Target, the J domain of the chaperone DnaJ from Acholeplasma laidlawii: DYYDVLGISKSASQDEIKKAYRSLAKKYHPDVSKEKDAETKFKEVQEAYDVLNDSNKKAQYDRFG

Starting binder, a 117-residue nanobody: QVQLQESGGGLVQAGGSLRLSCKASGIILSNYAVTWYRQAPGKERELVALISRAGITDTVDSVKGRFTISRDNVQNTVYLEMNNLKPEDTAVYYCNAFSYIRGAEYWGQGTQVTVSS

Backbone model:
């Protein structure tokens, strides 16, 4: 799920979501990481943030998945 | 059946511009992150630019300031505007649609970009 992607609790605050996103997005960025799966993880991290950082999208995700 | 169709490639002189298009059928592209990749002969495919479902964009440093990715949801199409092209930009450019939550990934067949000096 998106919380697993960001490595945070389902009860994480918006600040925790932003901090996790910034850390992981830098880690997996194509200019930084040459790991085989980094590109996929970078896309997953971006998708998770798109949902969890928007209060309406997060609420819908938490209810419906 | 899902199809991503790239177009807009070709031969251009260094310093020139091209606009690539990635048109989707069989999916609603706005439900996917869309990424442009490129692959030069003998090299591994590399990510060049991404636009998220929310419209957040990112580009790699080698093309920053020269390439712009954008999305037109009405036409179900994503674009890559390439300016100030260099010979090292010569590659086959591929469009990729990805969704973690849907468990889906689709690739186009690619369009050739050749930049002459």
């Amino acid at each position: 799920d998106y919380y697993d992607v960001l490595g945070i609790s389902k009860s994480a605050s918006q600040d925790e979501i932003k901090k996790a996103y910034r850390s992981l997005a830098k880690k997996y960025h194509p200019d930084v990481s040459k790991e085989k799966d980094a590109e996929t993880k970078f896309k997953e991290v971006q998708e998770a943030y798109d949902v969890l950082n928007d209060s309406n999208k997060k609420a819908q995700y938490d209810r419906f998945g | 059946q899902v199809q991503l169709q790239e177009s807009g490639g070709g031969l251009v002189q260094a310093g020139g511009s091209l606009r690539l298009s990635c048109k989707a059928s069989g999916i609603i592209l706005s439900n996917y992150a869309v990424t442009w990749y490129r692959q030069a002969p003998g090299k591994e495919r590399e990510l060049v630019a991404l636009i998220s479902r929310a419209g957040i964009t990112d580009t790699v440093d080698s093309v920053k300031g020269r390439f712009t990715i954008s999305r037109d949801n009405v036409q179900n199409t994503v674009y890559l505007e390439m300016n100030n092209l260099k010979p090292e930009d010569t590659a086959v450019y591929y469009c990729n649609a990805f969704s973690y939550i849907r468990g889906a990934e689709y690739w186009g067949q690619g369009t050739q970009v050749t930049v002459s000096s």

The site is a mostly helical face of the target, where K43 sits among the acidic E39, E44, E47 and D50. The nanobody's CDR3 loop reaches toward target Y2, while CDR2 and the framework cover the stretch from target D50 to the H29–D31 loop. All structures and binding effects here come from computation, not experiment.

Each mutant carries substitutions in the binder and is compared with the baseline, the best design so far. Numbering runs sequentially along each chain and follows no antibody scheme.

## Y100→R

Binder Y100, in CDR3, lies against target D1, Y2, V5 and E44, with hydrogen bonds to D1's backbone and, through its own backbone, to E47. Can arginine take its place?

The substitution is predicted to be severely damaging, and no reliable bound structure emerges. Despite the nearby acids, this partly hydrophobic patch probably needs a broad ring.

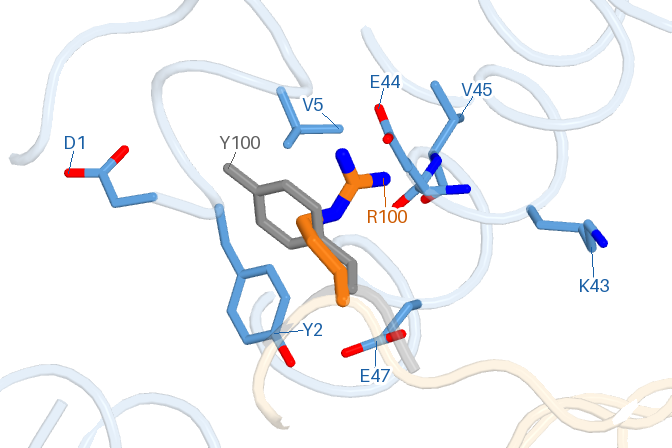
Y100→R overlaid on the baseline pose near target D1, Y2, V5 and E44, with the old side chain gray, the new one orange and target residues blue. Here and below, any dashes link polar atoms that lie close in one sampled model; some don't hold up in repeat predictions, and the text doesn't count them.

## T35→K

Binder T35, in CDR1, only grazes target K43. What does lysine do here?

Heavy damage is predicted, with no convincing docked arrangement. A long, positive side chain would likely crowd and repel target K43.

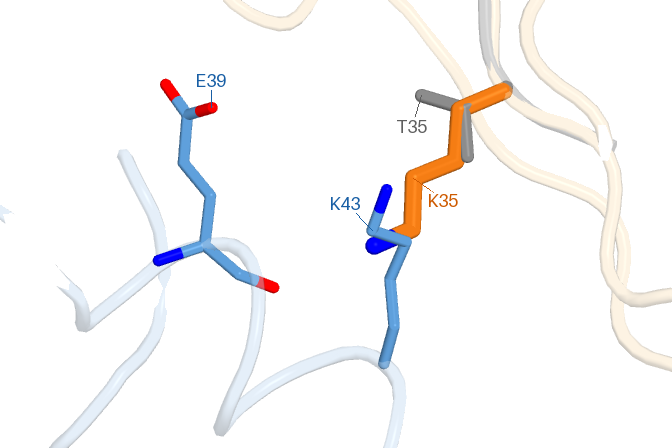
T35→K overlaid on the baseline pose beside target E39 and K43.

## I56→R

Binder I56, in CDR2, makes only glancing contact with target Q46 and D50. How does arginine compare?

It is predicted to be advantageous, and this mutant becomes the baseline. R56 forms a salt bridge with target D50, hydrogen-bonds to Y21 and to Q46's side chain and backbone, and rests against Y49. Its reach and positive tip seem to engage polar groups that isoleucine cannot.

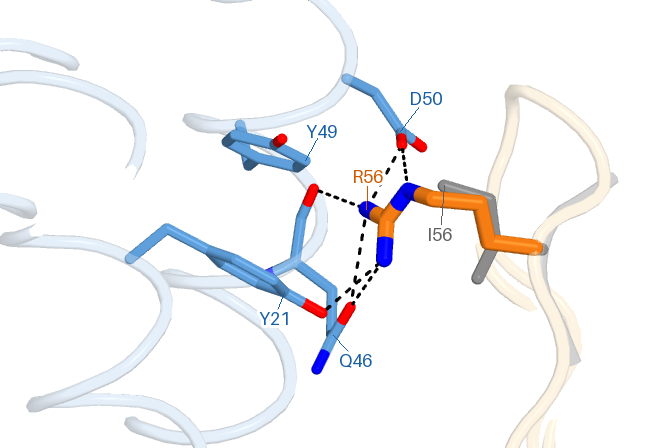
I56→R with target Y21, Q46, Y49 and D50.

## R56→E/I101→V

Binder R56 engages target Y21, Q46, Y49 and D50. In CDR3, I101 touches target Y2 and hydrogen-bonds to E47 through its backbone. What follows from reversing one's charge and shortening the other?

The pair is predicted to be strongly damaging. V101 keeps both contacts, but E56 finds no lasting partner, and binder S52 and R53 lose their bonds to target D50. Repulsion between E56 and D50 is the likeliest cause, though it is not tested alone.

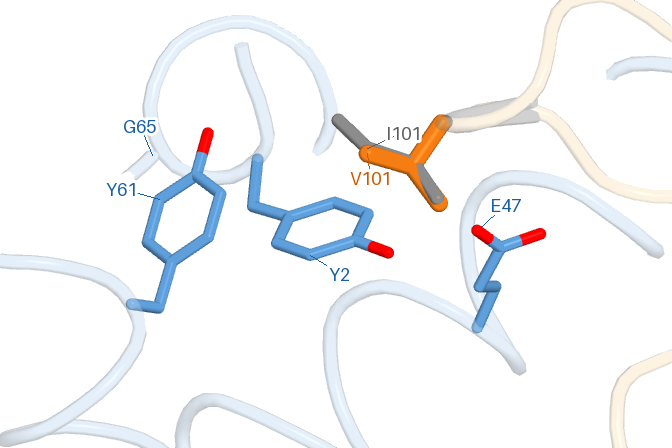
I101→V, one of the two substitutions, with target Y2, E47, Y61 and G65.

## I101→L

Does it matter whether isoleucine or leucine meets target Y2 and E47 from binder position 101?

The swap is predicted to be tolerated without a clear gain, so I101 stays. Leucine makes the same contacts, as suits a side chain of similar size and hydrophobicity.

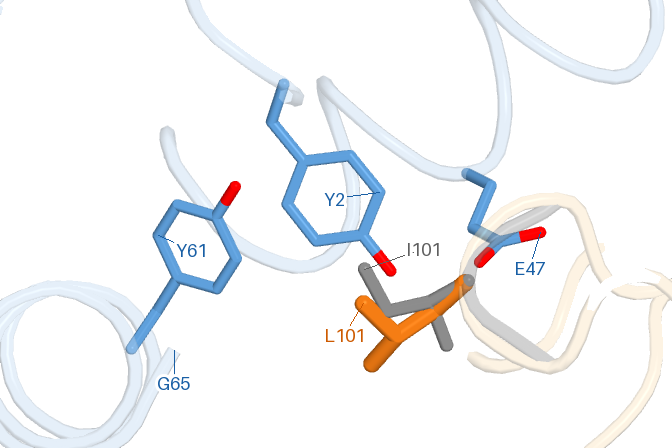
I101→L with target Y2, E47, Y61 and G65.

## T35→Q/R56→W

In this baseline, binder T35 rests on target K43, and R56 pairs with target D50. How do glutamine and tryptophan fare?

Together they are predicted to be very damaging, leaving the binding mode unresolved. Tryptophan cannot form the salt bridge, and glutamine may crowd target K43. Either could be responsible.

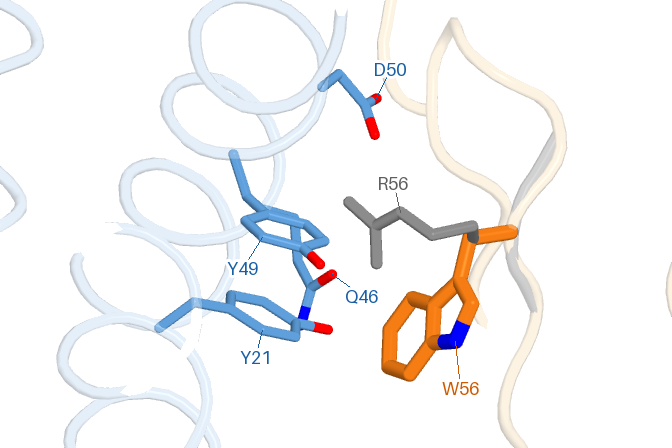
R56→W, one of the pair, overlaid on the baseline pose by target Y21, Q46, Y49 and D50.

## R56→A/F98→W

Binder F98, in CDR3, covers target T40, K43 and E44. What if that ring grows while R56, the partner of target D50, shrinks to alanine?

The prediction is a highly damaging result. A56 merely brushes target Q46, W98 misses T40, and binder E105 loses its salt bridge to target K43. Both the lost arginine contacts and the bulkier ring may contribute.

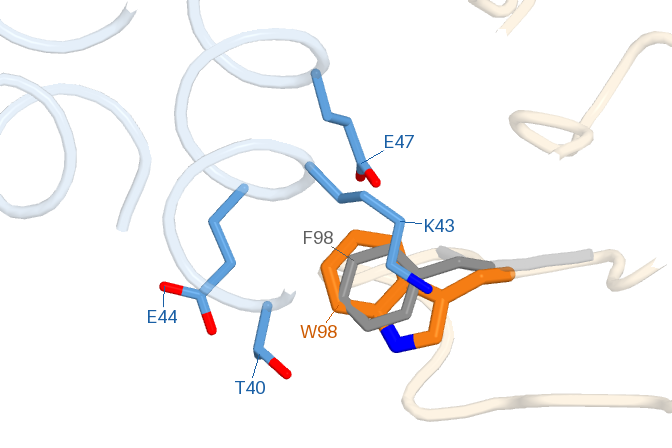
F98→W, one of the pair, with target T40, K43, E44 and E47.

## N96→D/F98→Q

Binder N96 hydrogen-bonds to target K43, which F98 covers along with T40 and E44. What happens when both CDR3 positions become more polar?

This mutant is predicted to be severely damaging, even though D96 forms a salt bridge with target K43 and Q98 hydrogen-bonds to it. Packing on target T40 and E44 disappears at position 98, as does binder Y100's bond to target D1. The new polar bonds apparently cannot replace the ring's coverage.

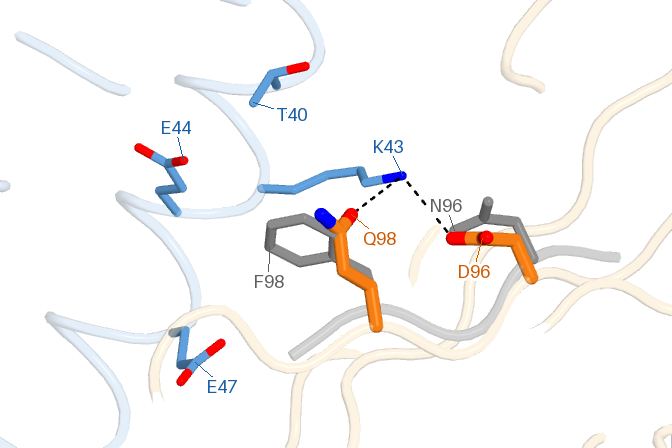
N96→D/F98→Q with target T40, K43, E44 and E47.

## T35→D/T59→S

Binder T35 sits against target K43, while T59, in CDR2, skims target H29 and D31. Do aspartate and serine suit these spots?

The combination is predicted to be strongly damaging and yields no dependable complex. Aspartate might attract target K43, but it could also repel the acids already nearby. The serine's share is unknown.

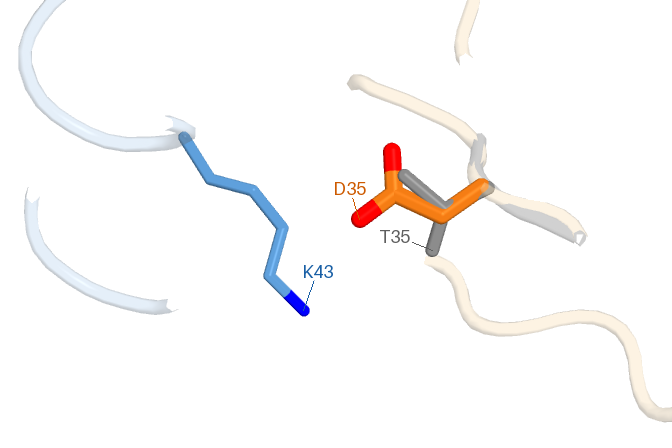
T35→D, one of the pair, overlaid on the baseline pose beside target K43.

## E105→Y

Binder E105, in CDR3, forms a salt bridge with target K43. Can tyrosine serve there?

On its own, this substitution is predicted to be very damaging, and the nanobody has no well-defined placement. A neutral ring cannot balance the lysine's charge, which suggests that the ion pair matters.

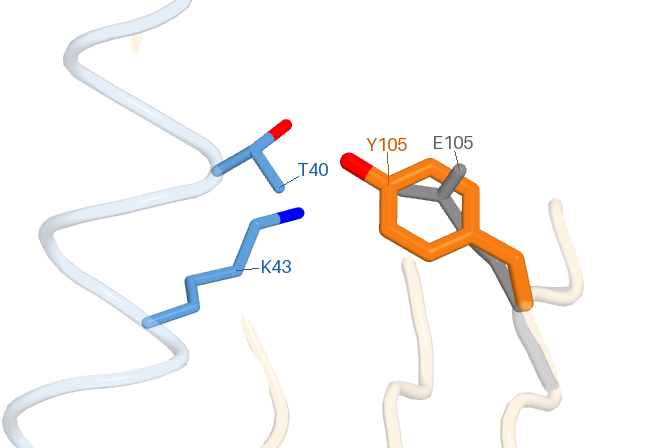
E105→Y overlaid on the baseline pose near target T40 and K43.

## R56→Y/F98→D

Binder R56 bonds to target Y21, Q46 and D50, and F98 lies over target T40, K43 and E44. What comes of tyrosine at the first and aspartate at the second?

A deeply damaging effect is predicted, with no trustworthy bound structure. The mutant gives up both a salt bridge and a packing ring, and D98 may also repel target E44.

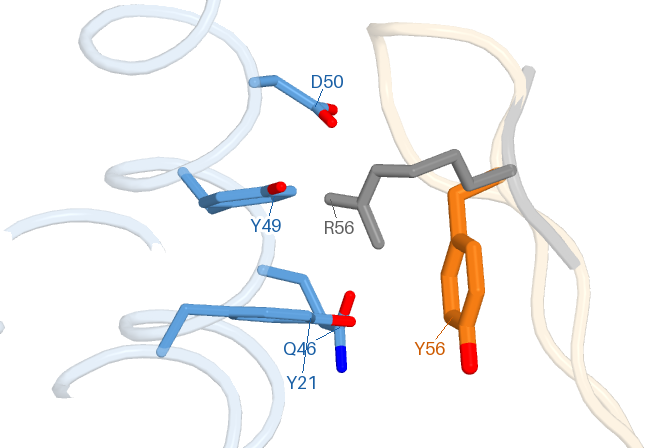
R56→Y, one of the pair, overlaid on the baseline pose by target Y21, Q46, Y49 and D50.

## S52→I/D58→G

In CDR2, binder S52 hydrogen-bonds to target D50, while D58 bonds to target H29 and touches F42. How does the loop respond to isoleucine and glycine?

The pair is predicted to be severely damaging, and docking becomes uncertain. Neither replacement offers a side-chain hydrogen bond, and glycine may also loosen the loop.

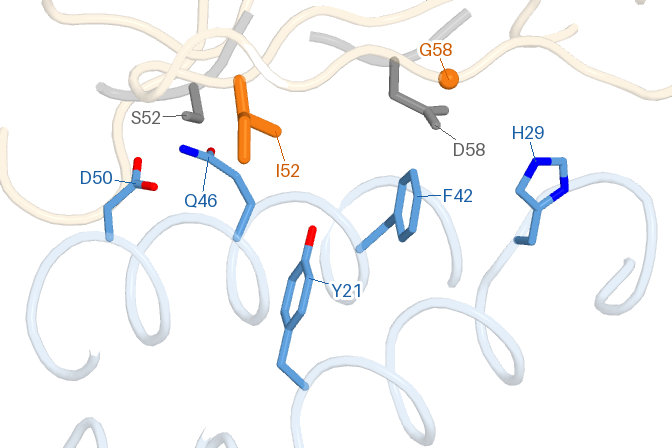
S52→I/D58→G with target Y21, H29, F42, Q46 and D50.

## S52→R

Binder S52 offers its hydroxyl to target D50. Could arginine work with that acid too?

The substitution is predicted to be highly damaging, with no credible complex. The charges are complementary, but a position that holds serine close to the target probably lacks room for arginine.

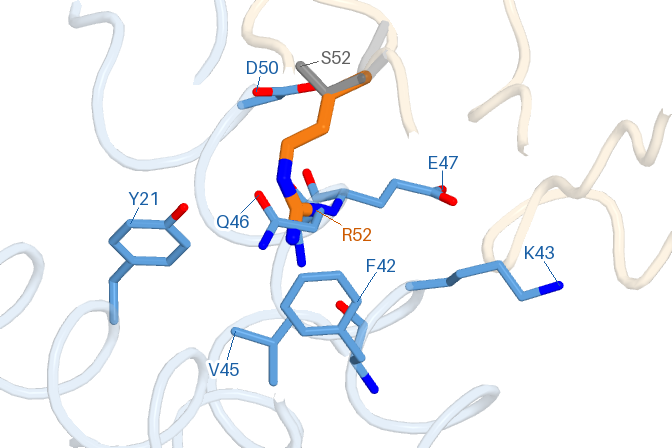
S52→R overlaid on the baseline pose near target F42, Q46, E47 and D50.

## S52→N/R56→Y

Binder S52 and R56 both bond to target D50. What do asparagine and tyrosine make of that shared partner?

They are predicted to be strongly damaging, and no clear binding mode remains. Both can donate hydrogen bonds, but asparagine is bulkier than serine and tyrosine lacks arginine's charge, so both links to D50 may suffer.

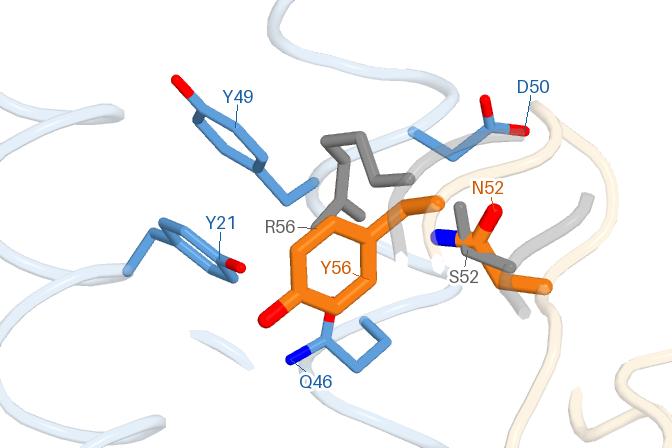
S52→N/R56→Y with target Y21, Q46, Y49 and D50.

## D58→S/S99→R

Binder D58 contacts target H29 and F42, whereas S99, in CDR3, hardly reaches target E47. What is the effect of serine at 58 and arginine at 99?

The mutant is predicted to be damaging, though less drastically than the preceding one. S58 still touches target F42 but loses the H29 hydrogen bond, and R99 forms no salt bridge with E47. A bond seems to be lost with nothing in return.

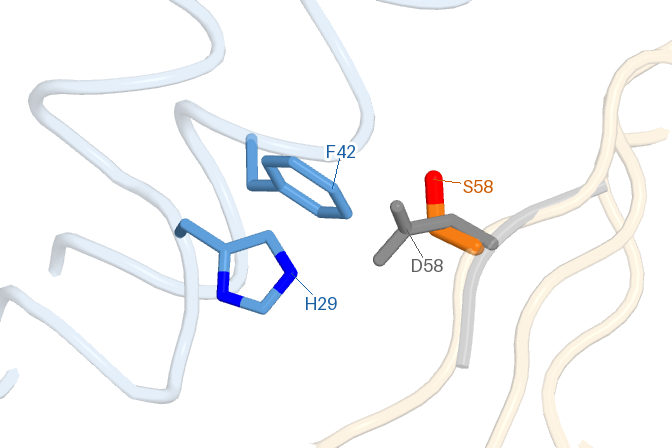
D58→S, one of the pair, with target H29 and F42.

## L50→I/S52→D

Binder L50, in CDR2, nestles against target F42 and Q46, near the bond from S52 to target D50. Do isoleucine and aspartate fit?

Severe damage is predicted, and the complex cannot be modelled with confidence. D52 would put a negative charge beside target D50, and isoleucine's different branching may disturb the packing. The two effects cannot be separated.

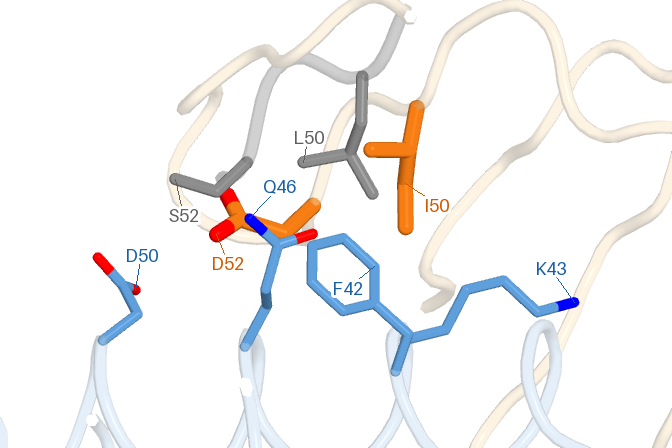
L50→I/S52→D with target F42, K43, Q46 and D50.

## F98→W/Y100→H

Binder F98 covers target T40, K43 and E44, and Y100 covers target D1, Y2, V5 and E44. Can other aromatic rings do these jobs?

This pairing is predicted to be very damaging. W98 trades target T40 for E47, and H100 keeps only its backbone bond to E47. Binder I101 leaves target Y2, and the bridge from binder E105 to target K43 breaks. Ring size and shape appear to matter here.

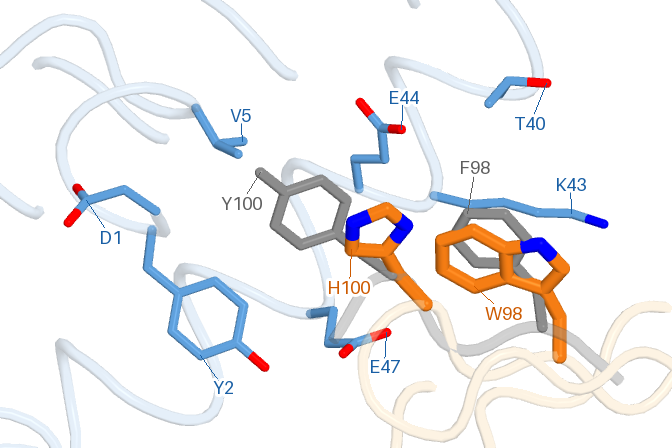
F98→W/Y100→H with target D1, Y2, V5, T40, K43, E44 and E47.

## Y32→F/I101→Y

Binder Y32, in CDR1, has no lasting target contact, while I101 meets target Y2 and E47. What changes with phenylalanine at 32 and tyrosine at 101?

The mutant is predicted to be advantageous and becomes the baseline. Y101 keeps the old contacts and extends to target G65, touching it and hydrogen-bonding to its backbone. F32 still makes no steady contact, so the tyrosine's reach is the likelier explanation, although neither substitution is tested alone.

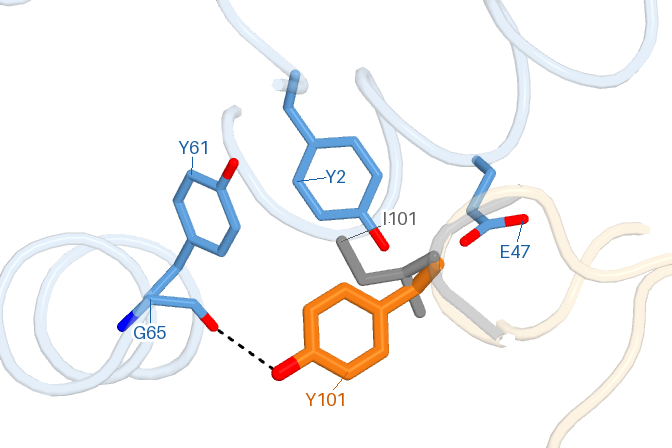
I101→Y, one of the pair, with target Y2, E47, Y61 and G65.

## A33→V/R53→A

Binder A33, in CDR1, makes no steady target contact. R53, in CDR2, leans on target E47, forms a salt bridge with it, and bonds to D50 through its backbone. What happens when one grows and the other shrinks?

The exchange is predicted to be advantageous, and both substitutions are kept. V33 settles against target K43 and E47, while A53 retains the backbone bond. Binder S99 gains a hydrogen bond to target E47, and Y101 reaches target Y61. Closer packing may outweigh the lost salt bridge, but the credit belongs to the pair.

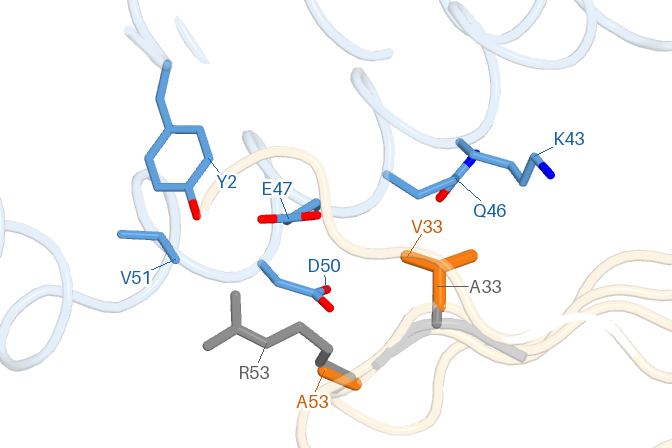
A33→V/R53→A with target K43, Q46, E47 and D50.

## What the target wants

The best design carries Y32→F/A33→V/R53→A/I56→R/I101→Y. It has a confidently modelled interface and is predicted to bind far better than the starting nanobody.

Its sequence is: QVQLQESGGGLVQAGGSLRLSCKASGIILSNFVVTWYRQAPGKERELVALISAAGRTDTVDSVKGRFTISRDNVQNTVYLEMNNLKPEDTAVYYCNAFSYYRGAEYWGQGTQVTVSS

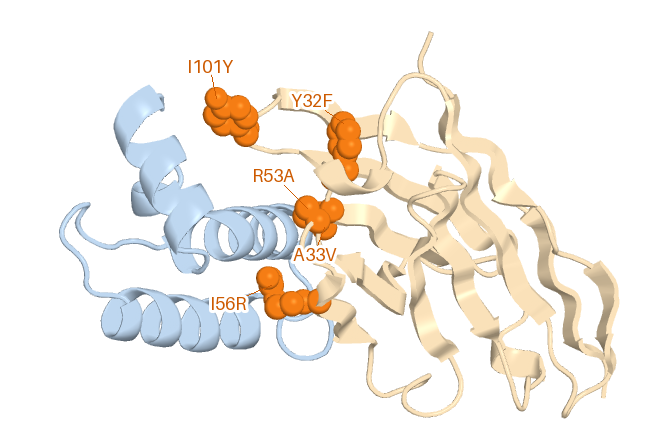
The final complex, with the target pale blue, the binder pale orange and the substituted side chains as orange spheres.

Around target D50, the predictions favor a long, positive arginine at binder position 56, a small serine at 52, and backbone bonds from 53 and 54. Nearby, the favored design keeps binder L50 against target F42 and binder D58 bonded to target H29.

Around target K43, they favor glutamate at binder 105, phenylalanine at 98 and a compact threonine at 35, supported by hydrogen bonds from binder Y37 and N96. Valine at 33, paired with alanine at 53, adds hydrophobic packing. Toward target Y2, they favor tyrosines at binder 100 and 101, the latter also reaching target Y61 and G65.

The predictions argue against acids facing target D50, long or charged side chains at binder 35 and 52, and replacing the rings at 98 and 100, although several of these lessons rest on paired substitutions. Acidic as this surface is, added positive charge appears to help only where it has room and can reach a partner.